The site posed a problem of mixed chemistry: a largely helical surface on which leucine, isoleucine and tyrosine side chains lay among histidines and charged groups. A binder had to cover the nonpolar parts while leaving their polar neighbours access to water or a suitable partner. The target was the DUF4298 domain-containing protein from Streptococcus didelphis, and the binder was an 86-residue minibinder. All structures and effects reported here were computed, not measured.

Target sequence: MTEIKKEKLSMTDKEAMTIKDLEERYDRFLPLLESLKESVQEINEHYDDYKALSSYYGSEEWFKLRDEKPAIRSGILNEDQIYDLLIDHHYLILELLKLTTKMYQTS

Starting binder sequence: DSEIVKEFLKRLAEARKKGLPIKEAAKILDEVVDEFMELPPPPHERSKVVYKYLAILAKALEAYRRGESEETLRELEEELEEIDRQ

Computed backbone of the complex, before any changes:
């Protein structure tokens, strides 16, 4: 290309708006995708925590401590903290399945 | 619920015979998940059983994506029957 005959190729206003819109979408979506990947990895690595909580809630020992040592102040025993986590976990499974189907659908 | 999963596996097998793409199988799973979302959360003592049902949904979709045979889907139906006996 010659220096004098080089015309600066500029985007039309429509093309510039399209590029800007896509850049904003990319900047918004990429961090969300990376955060999800990190959370999936961490949940997999620490899933034994969930198993321990799920196994303890409603177990014989769980009831025993609530009945025999009511002075123990812990949301694990005296509040519905484990139950709420179990419910959140249930719906998270369903939401992940729905997200998976969205990822497979082209439209 | 066992019947929801059974119907899902039946619909996947039918879609496989028609050679439908993974997009169509995913639409079927989306409908099935909506059915589960309309149910109340399971009592805690049933949560492990319900999660085994949901795991079958995931296994079946992945098998479908991989192009695995109807024998693989039959194995999942057998797994479903075993879960039902728990």
């Amino acid at each position: 290309m010659t220096e004098i005959k080089k015309e600066k190729l500029s985007m039309t206003d429509k093309e510039a708006m399209t590029i800007k819109d896509l850049e904003e979408r990319y900047d918004r979506f990429l961090p969300l995708l990376e955060s999800l990947k990190e959370s999936v990895q961490e949940i997999n690595e620490h899933y034994d925590d969930y198993k321990a909580l799920s196994s303890y809630y409603g177990s014989e020992e769980w009831f025993k401590l609530r009945d025999e040592k009511p002075a123990i102040r812990s949301g694990i025993l005296n509040e519905d903290q484990i139950y709420d986590l179990l419910i959140d976990h249930h719906y998270l499974i369903l939401e992940l399945l729905k997200l998976t189907t969205k990822m497979y659908q082209t439209s | 619920d066992s019947e929801i999963v059974k119907e899902f596996l039946k619909r996947l097998a039918e879609a496989r015979k028609k050679g439908l793409p993974i997009k169509e199988a995913a639409k079927i799973l989306d409908e099935v998940v909506d059915e589960f979302m309309e149910l109340p959360p399971p009592p805690h003592e049933r949560s492990k059983v319900v999660y085994k049902y949901l795991a079958i949904l995931a296994k079946a979709l992945e098998a479908y994506r991989r192009g695995e045979s109807e024998e693989t889907l039959r194995e999942l139906e057998e797994e479903l029957e075993e879960i039902d006996r728990q």

Initially, binder helix 2 lay along the target from L94 to Q105. The following loop reached target S54, Y57 and residues from L86 to Y91, while binder helix 3 made contacts from H89 to Y104. All substitutions were made in the binder, each candidate being built on the running best.

## Candidate 1: E62L

With E62L, the complex was predicted to be about as stable as before. Both glutamate and leucine at this helix 3 position only grazed target Y104, so the added hydrophobic surface probably had little to cover. The substitution was not kept.

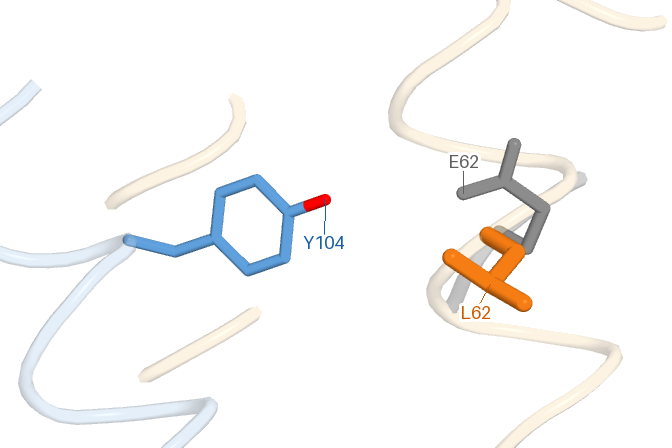
Binder substitution E62L beside target Y104, with the old side chain gray, the new one orange and the target residue blue. Dashes in these pictures mark polar contacts in a single prediction; a bond that most other predictions lack is treated as absent in the text.

## Candidate 2: A26T, D34Q

Against the running best, the A26T/D34Q variant lost on predicted affinity. In binder helix 2, A26 had rested on target T101 and D34 had formed a salt bridge with target K98. Neither replacement could be placed reliably. Crowding by the branched threonine and loss of the charge pair were both plausible causes.

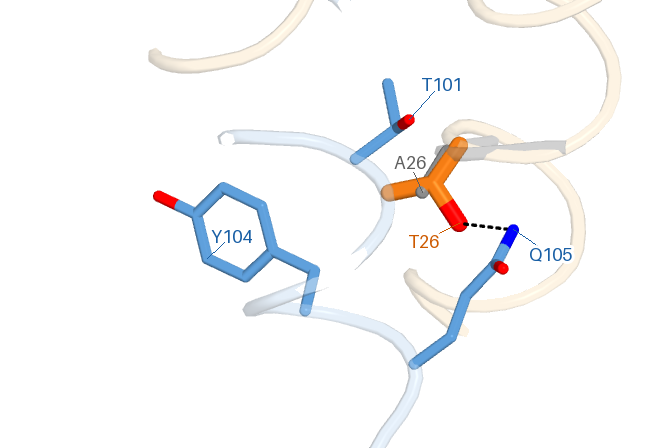
A26T with target T101, Y104 and Q105.

## Candidate 3: L39M, L54I

Checked in silico, L39M with L54I looked neutral, and neither was kept. Binder loop residue 39 remained at the fringe of target Y91. In helix 3, isoleucine exchanged the packing of L54 against target L94 for glancing contacts with I93, L94 and L97. Binder H44 also lost its hydrogen bond to the target Y57 backbone, without evident net cost.

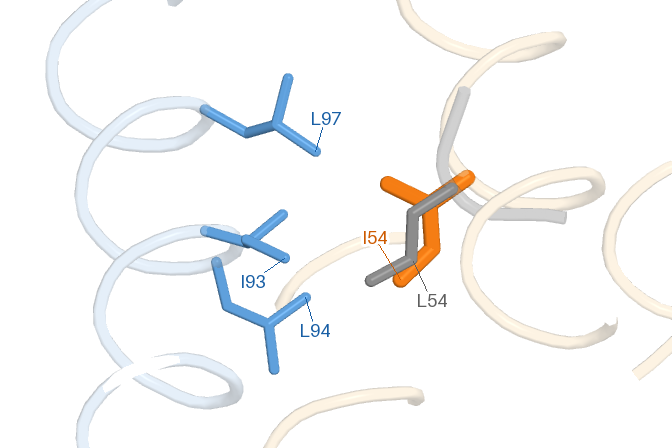
L54I with target I93, L94 and L97.

## Candidate 4: A26Y, P42H, Y51F

On acquiring A26Y, P42H and Y51F, the binder was predicted to form a less stable complex. A26 had contacted target T101, and loop residue P42 target H90. Binder Y51, in helix 3, had hydrogen-bonded to target H89 and lain against H89, H90 and I93. The new geometry was uncertain, so added bulk, a looser loop and the missing hydroxyl all remained possible explanations.

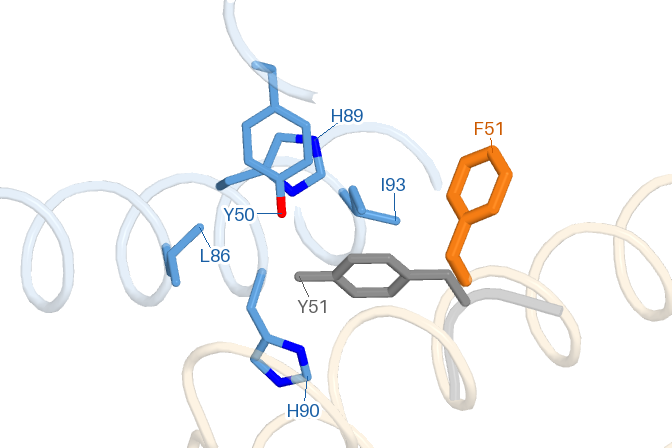
Y51F with target Y50, L86, H89, H90 and I93.

## Candidate 5: P41V, Y51V

The P41V/Y51V variant fell behind the running best in computed affinity. Binder P41 had sat against target I87 and Y91, and valine lacked its ring constraint on the loop. At position 51, valine could not reproduce the hydrogen bond to target H89. Either change may have mattered, but neither valine was positioned with confidence.

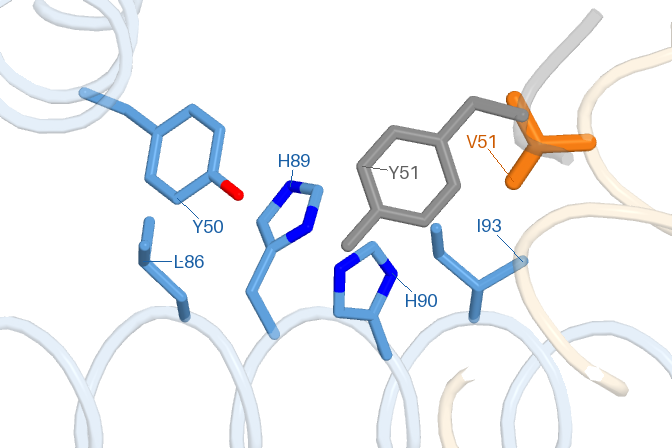
Y51V near target H89, H90 and I93.

## Candidate 6: A26G, P41Y, Y51T

In silico, the combination of A26G, P41Y and Y51T looked like a downgrade. Glycine, which tends to destabilize helices, removed the methyl group facing target T101. The other changes replaced the proline beside target I87 and Y91 and shortened the side chain facing H89. Without dependable new contacts, no single cause could be assigned.

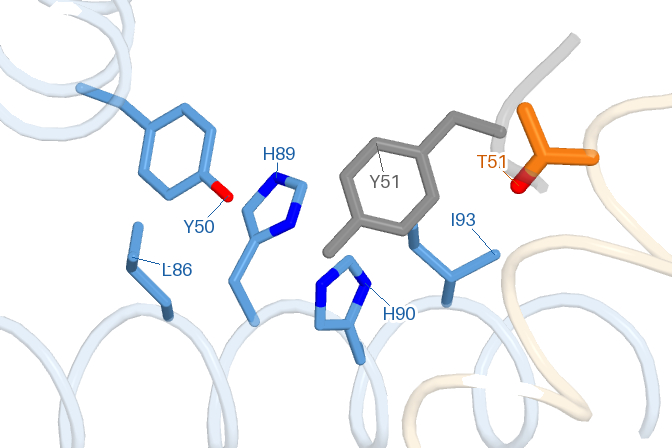
Y51T beside target H89, H90 and I93.

## Candidate 7: K23L, L57F, L61F

With K23L, L57F and L61F, the complex was expected to be less stable. Binder K23 in helix 2 had contacted target Q105. In helix 3, L61 had contacted target Y104, whereas L57 had no consistent partner. The larger rings might have disturbed helix packing, although none of the replacements had a well-defined placement. The starting design remained the running best.

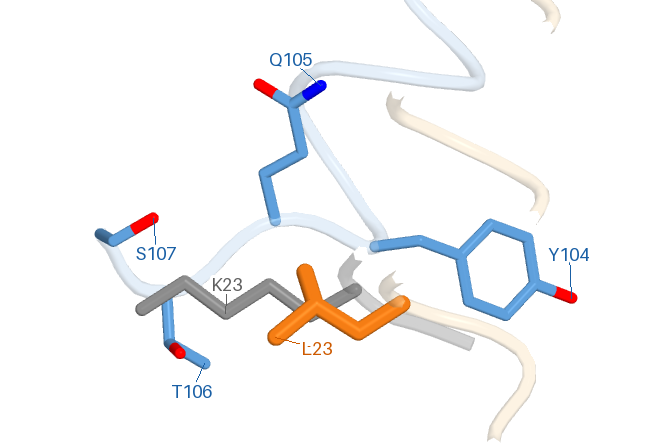
K23L with target Y104, Q105, T106 and S107.

## Candidate 8: Y51D

Against the running best, the Y51D variant won on predicted affinity and was carried forward. Aspartate gave up the tyrosine's packing and its hydrogen bond to target H89, only skimming Y50, H89, H90 and I93. Binder H44 also lost its contacts with target S54 and L86.

These losses did not explain the gain. A small carboxylate may have suited the neighbouring target histidines electrostatically. Phenylalanine, valine and threonine had offered no such charge, though none had been tested alone.

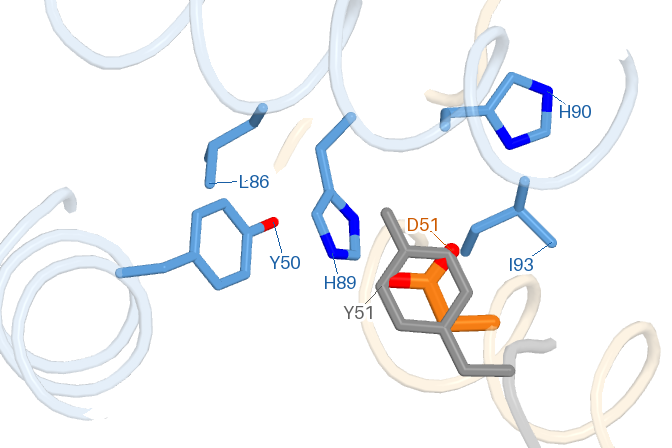
Y51D with target Y50, L86, H89, H90 and I93.

## Candidate 9: K27L, V33F

Evaluated computationally, K27L with V33F looked like a large downgrade. In binder helix 2, K27 had leaned on target Q105, and V33 had fitted among target L94, L97 and K98. A phenyl ring may have been too large for that space, but the new arrangement was unresolved and K27L could have contributed.

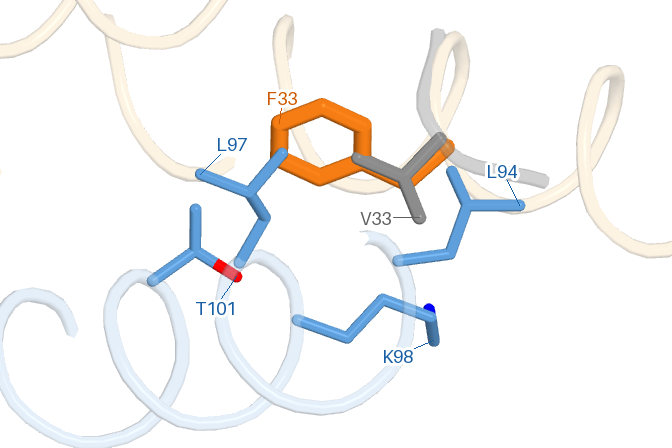
V33F with target L94, L97, K98 and T101.

## Candidate 10: I22F, V50F, A58V

Given I22F, V50F and A58V, the modelled complex became less stable. Binder F22 in helix 2 retained contact with target Y104. In helix 3, F50 engaged target H90 more fully, and residue 58 still only brushed target L97.

Binder P41 and H44 gained packing on target H90 and L86, respectively, while binder A26 and R65 lost theirs on T101 and Y104. The added bulk may have favored one end of the interface at the other's expense.

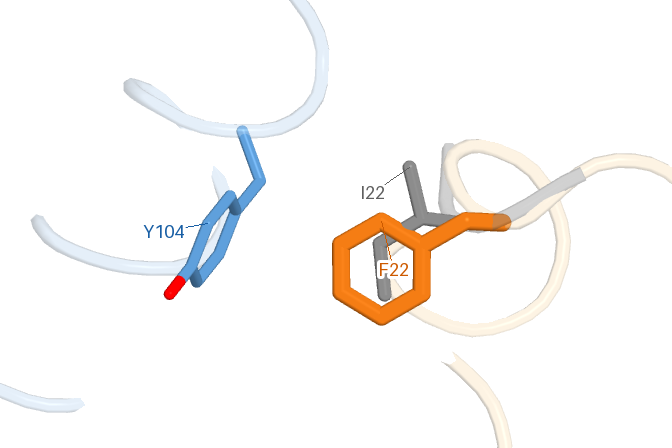
I22F beside target Y104.

## Candidate 11: T72A

The T72A variant roughly tied the running best on predicted affinity and was not retained. Neither side chain at this helix 4 position made lasting contact with the target, consistent with a site outside the interface.

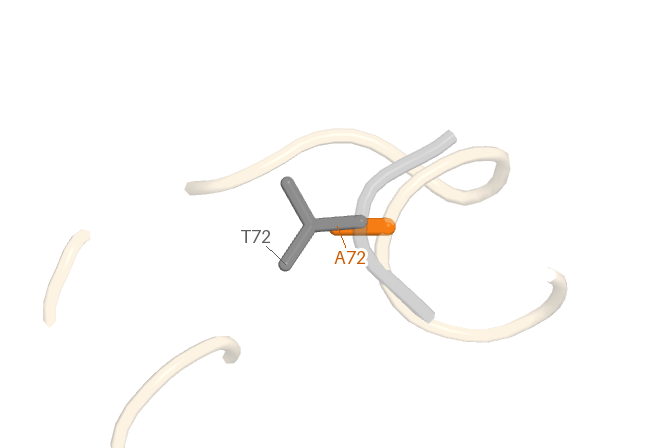
T72A, with no target residue close enough to be drawn.

## Candidate 12: V33W, R65I

In the calculation, V33W with R65I appeared to be a severe downgrade. Tryptophan replaced the compact valine facing target L94, L97 and K98. In helix 3, isoleucine replaced an arginine that, in the running best, both lay against target Y104 and hydrogen-bonded to it. Neither new residue could be located reliably. Crowding at position 33 was again plausible, but inseparable from the loss of R65.

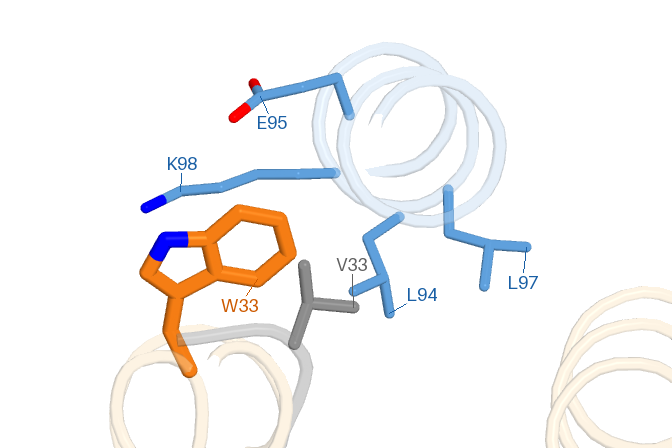
V33W with target L94, E95, L97 and K98.

## Candidate 13: I22L, S47I

With I22L and S47I, the complex was predicted to be far more stable, and both entered the running best. Binder L22 preserved the contact with target Y104. In helix 3, S47 had scarcely reached target L86, whereas I47 nestled against L86, I87 and H90.

Binder K48 gained a hydrogen bond to the target Y57 backbone and binder D51 settled against target H90, while P41 lost its packing on target I87 and Y91. Covering an underused hydrophobic patch was a plausible explanation, although neither substitution was tested separately.

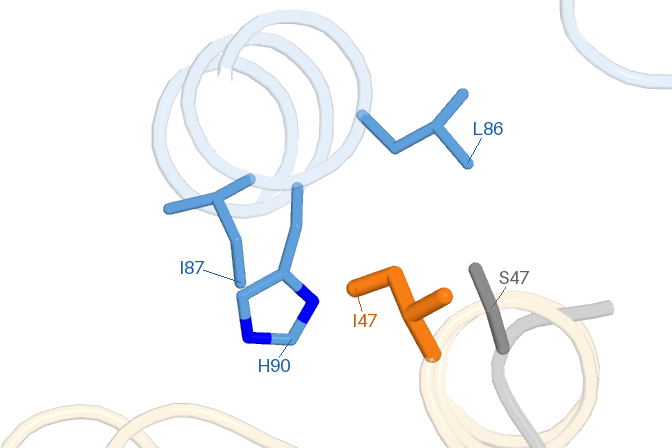
S47I with target L86, I87 and H90.

## Candidate 14: V33I

Against the running best, the V33I variant was about level in computed affinity and was not adopted. Isoleucine met the same target residues, L94, L97 and K98, and binder H44 gained a hydrogen bond to target D80. The site apparently accommodated an extra carbon without benefiting from it.

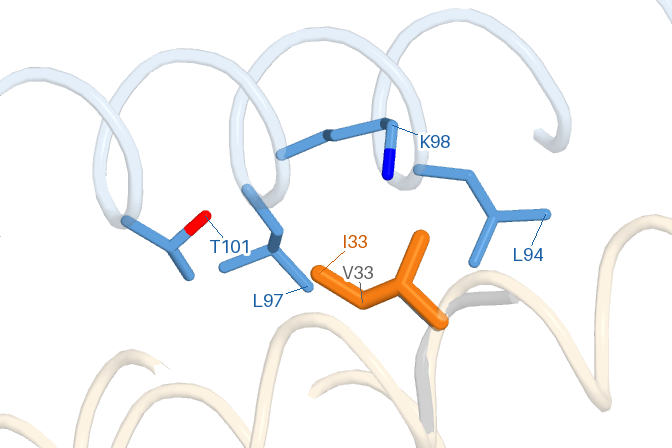
V33I with target L94, L97, K98 and T101.

## Candidate 15: M37I, D51P, L61H

Checked in silico, M37I, D51P and L61H together looked like a major downgrade. Binder residue 37, in helix 2, kept target L94 and K98 but lost E95. D51 had by then been hydrogen-bonded to target H90 and packed against H90 and I93, whereas proline merely grazed I93. Binder H61 still met target Y104, but I47 lost target H90. Proline may have distorted helix 3, though its effect was not isolated.

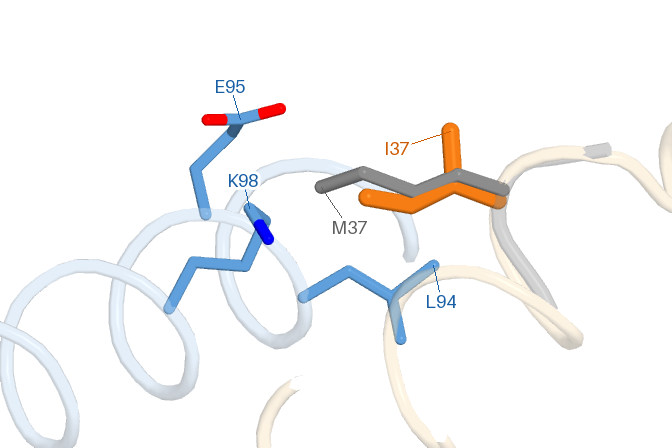
M37I with target L94, E95 and K98.

## Candidate 16: D30S, M37F, V50A

On acquiring D30S, M37F and V50A, the binder was predicted to form a more stable complex, and it became the running best. In helix 2, S30 replaced the salt bridge to target K98 with a hydrogen bond, and it stayed against T101 without bonding to it. Binder F37 kept target L94 and E95 and exchanged K98 for Y91, while A50 largely withdrew from target H90.

Binder H44 and D51 gained hydrogen bonds to target D80 and H89, respectively, and binder I47 reached target Y83. Aromatic packing at position 37 and reduced bulk at 50 may have improved the overall fit, but the gain could be assigned only to the whole set.

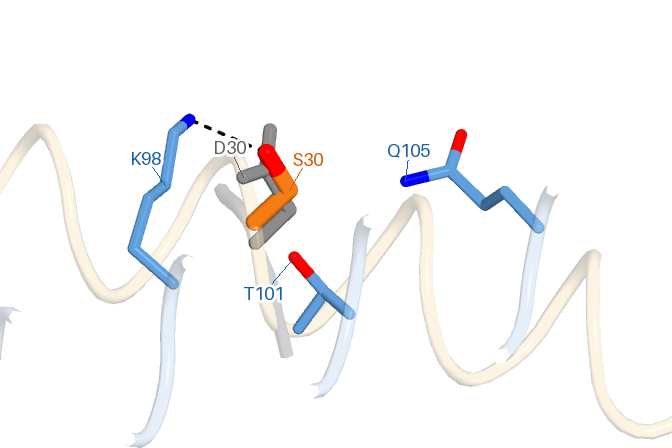
D30S with target K98, T101 and Q105.

## Candidate 17: L57K

The L57K variant lost heavily to the running best on predicted affinity. Binder L57 in helix 3 had come to rest against target L97, and the lysine's placement was uncertain. This single change probably put a charge into nonpolar surroundings, where shedding water is costly and the binder's own packing could also suffer.

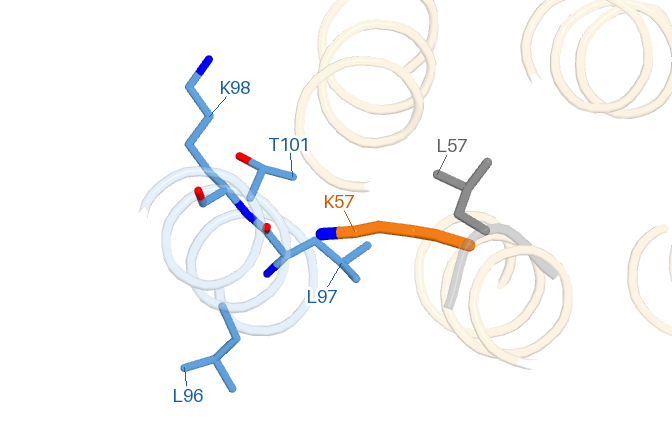
The L57K variant laid onto the earlier design's pose, with target L96, L97, K98 and T101.

## Candidate 18: L22D, F36K

Computationally, L22D with F36K looked like a large downgrade, and the pair was discarded. Binder D22 no longer held contact with target Y104. Further along helix 2, K36 stayed against target L94 and hydrogen-bonded to H90.

Binder P41 regained target Y91 and binder R65 formed a hydrogen bond to Y104, but binder D51 and L57 lost their packing on target H90 and L97. The new contacts apparently could not compensate for replacing hydrophobic side chains with charged ones.

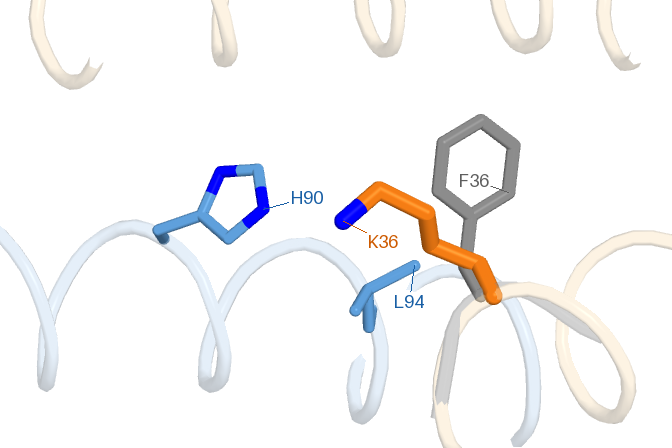
F36K with target H90 and L94.

## Final design and site preferences

The best design overall was candidate 16, which carried I22L, D30S, M37F, S47I, V50A and Y51D. It was predicted to bind far better than the starting design, and its interface was modelled with confidence.

Final binder sequence: DSEIVKEFLKRLAEARKKGLPLKEAAKILSEVVDEFFELPPPPHERIKVADKYLAILAKALEAYRRGESEETLRELEEELEEIDRQ

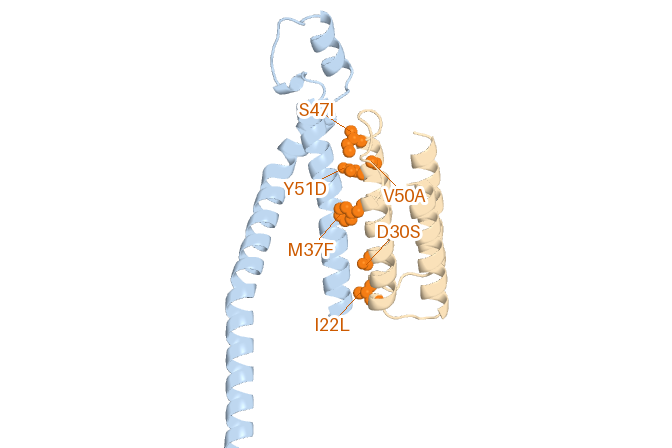
The whole final complex, with the target pale blue, the binder pale orange and side chains that differ from the start as orange spheres.

The predictions favored a hydrophobic strip along the target helix. Binder I47 covered target Y83, L86, I87 and H90. Binder V33, F36, F37, L54 and L57 surrounded target L94 and L97, while binder L22 and L61, joined by R65, met target Y104. Position 33 suited a compact branched residue, either valine or isoleucine.

The favored polar residues had specific partners. Binder D51, the only substitution to bring a predicted gain alone, ultimately hydrogen-bonded to target H89 and H90. Binder S30 and D34 engaged target K98, binder H44 reached target D80, and binder K48 bonded to the target backbone at S54 and Y57.

The clearest choice to avoid was lysine at binder position 57. On evidence from combined substitutions only, the predictions also disfavored charges at 22 and 36, aromatic rings at 33, proline at 51 and replacement of A26. Overall, they favored nonpolar side chains sized to the available space, with polar groups facing the target's histidines, charges and exposed backbone.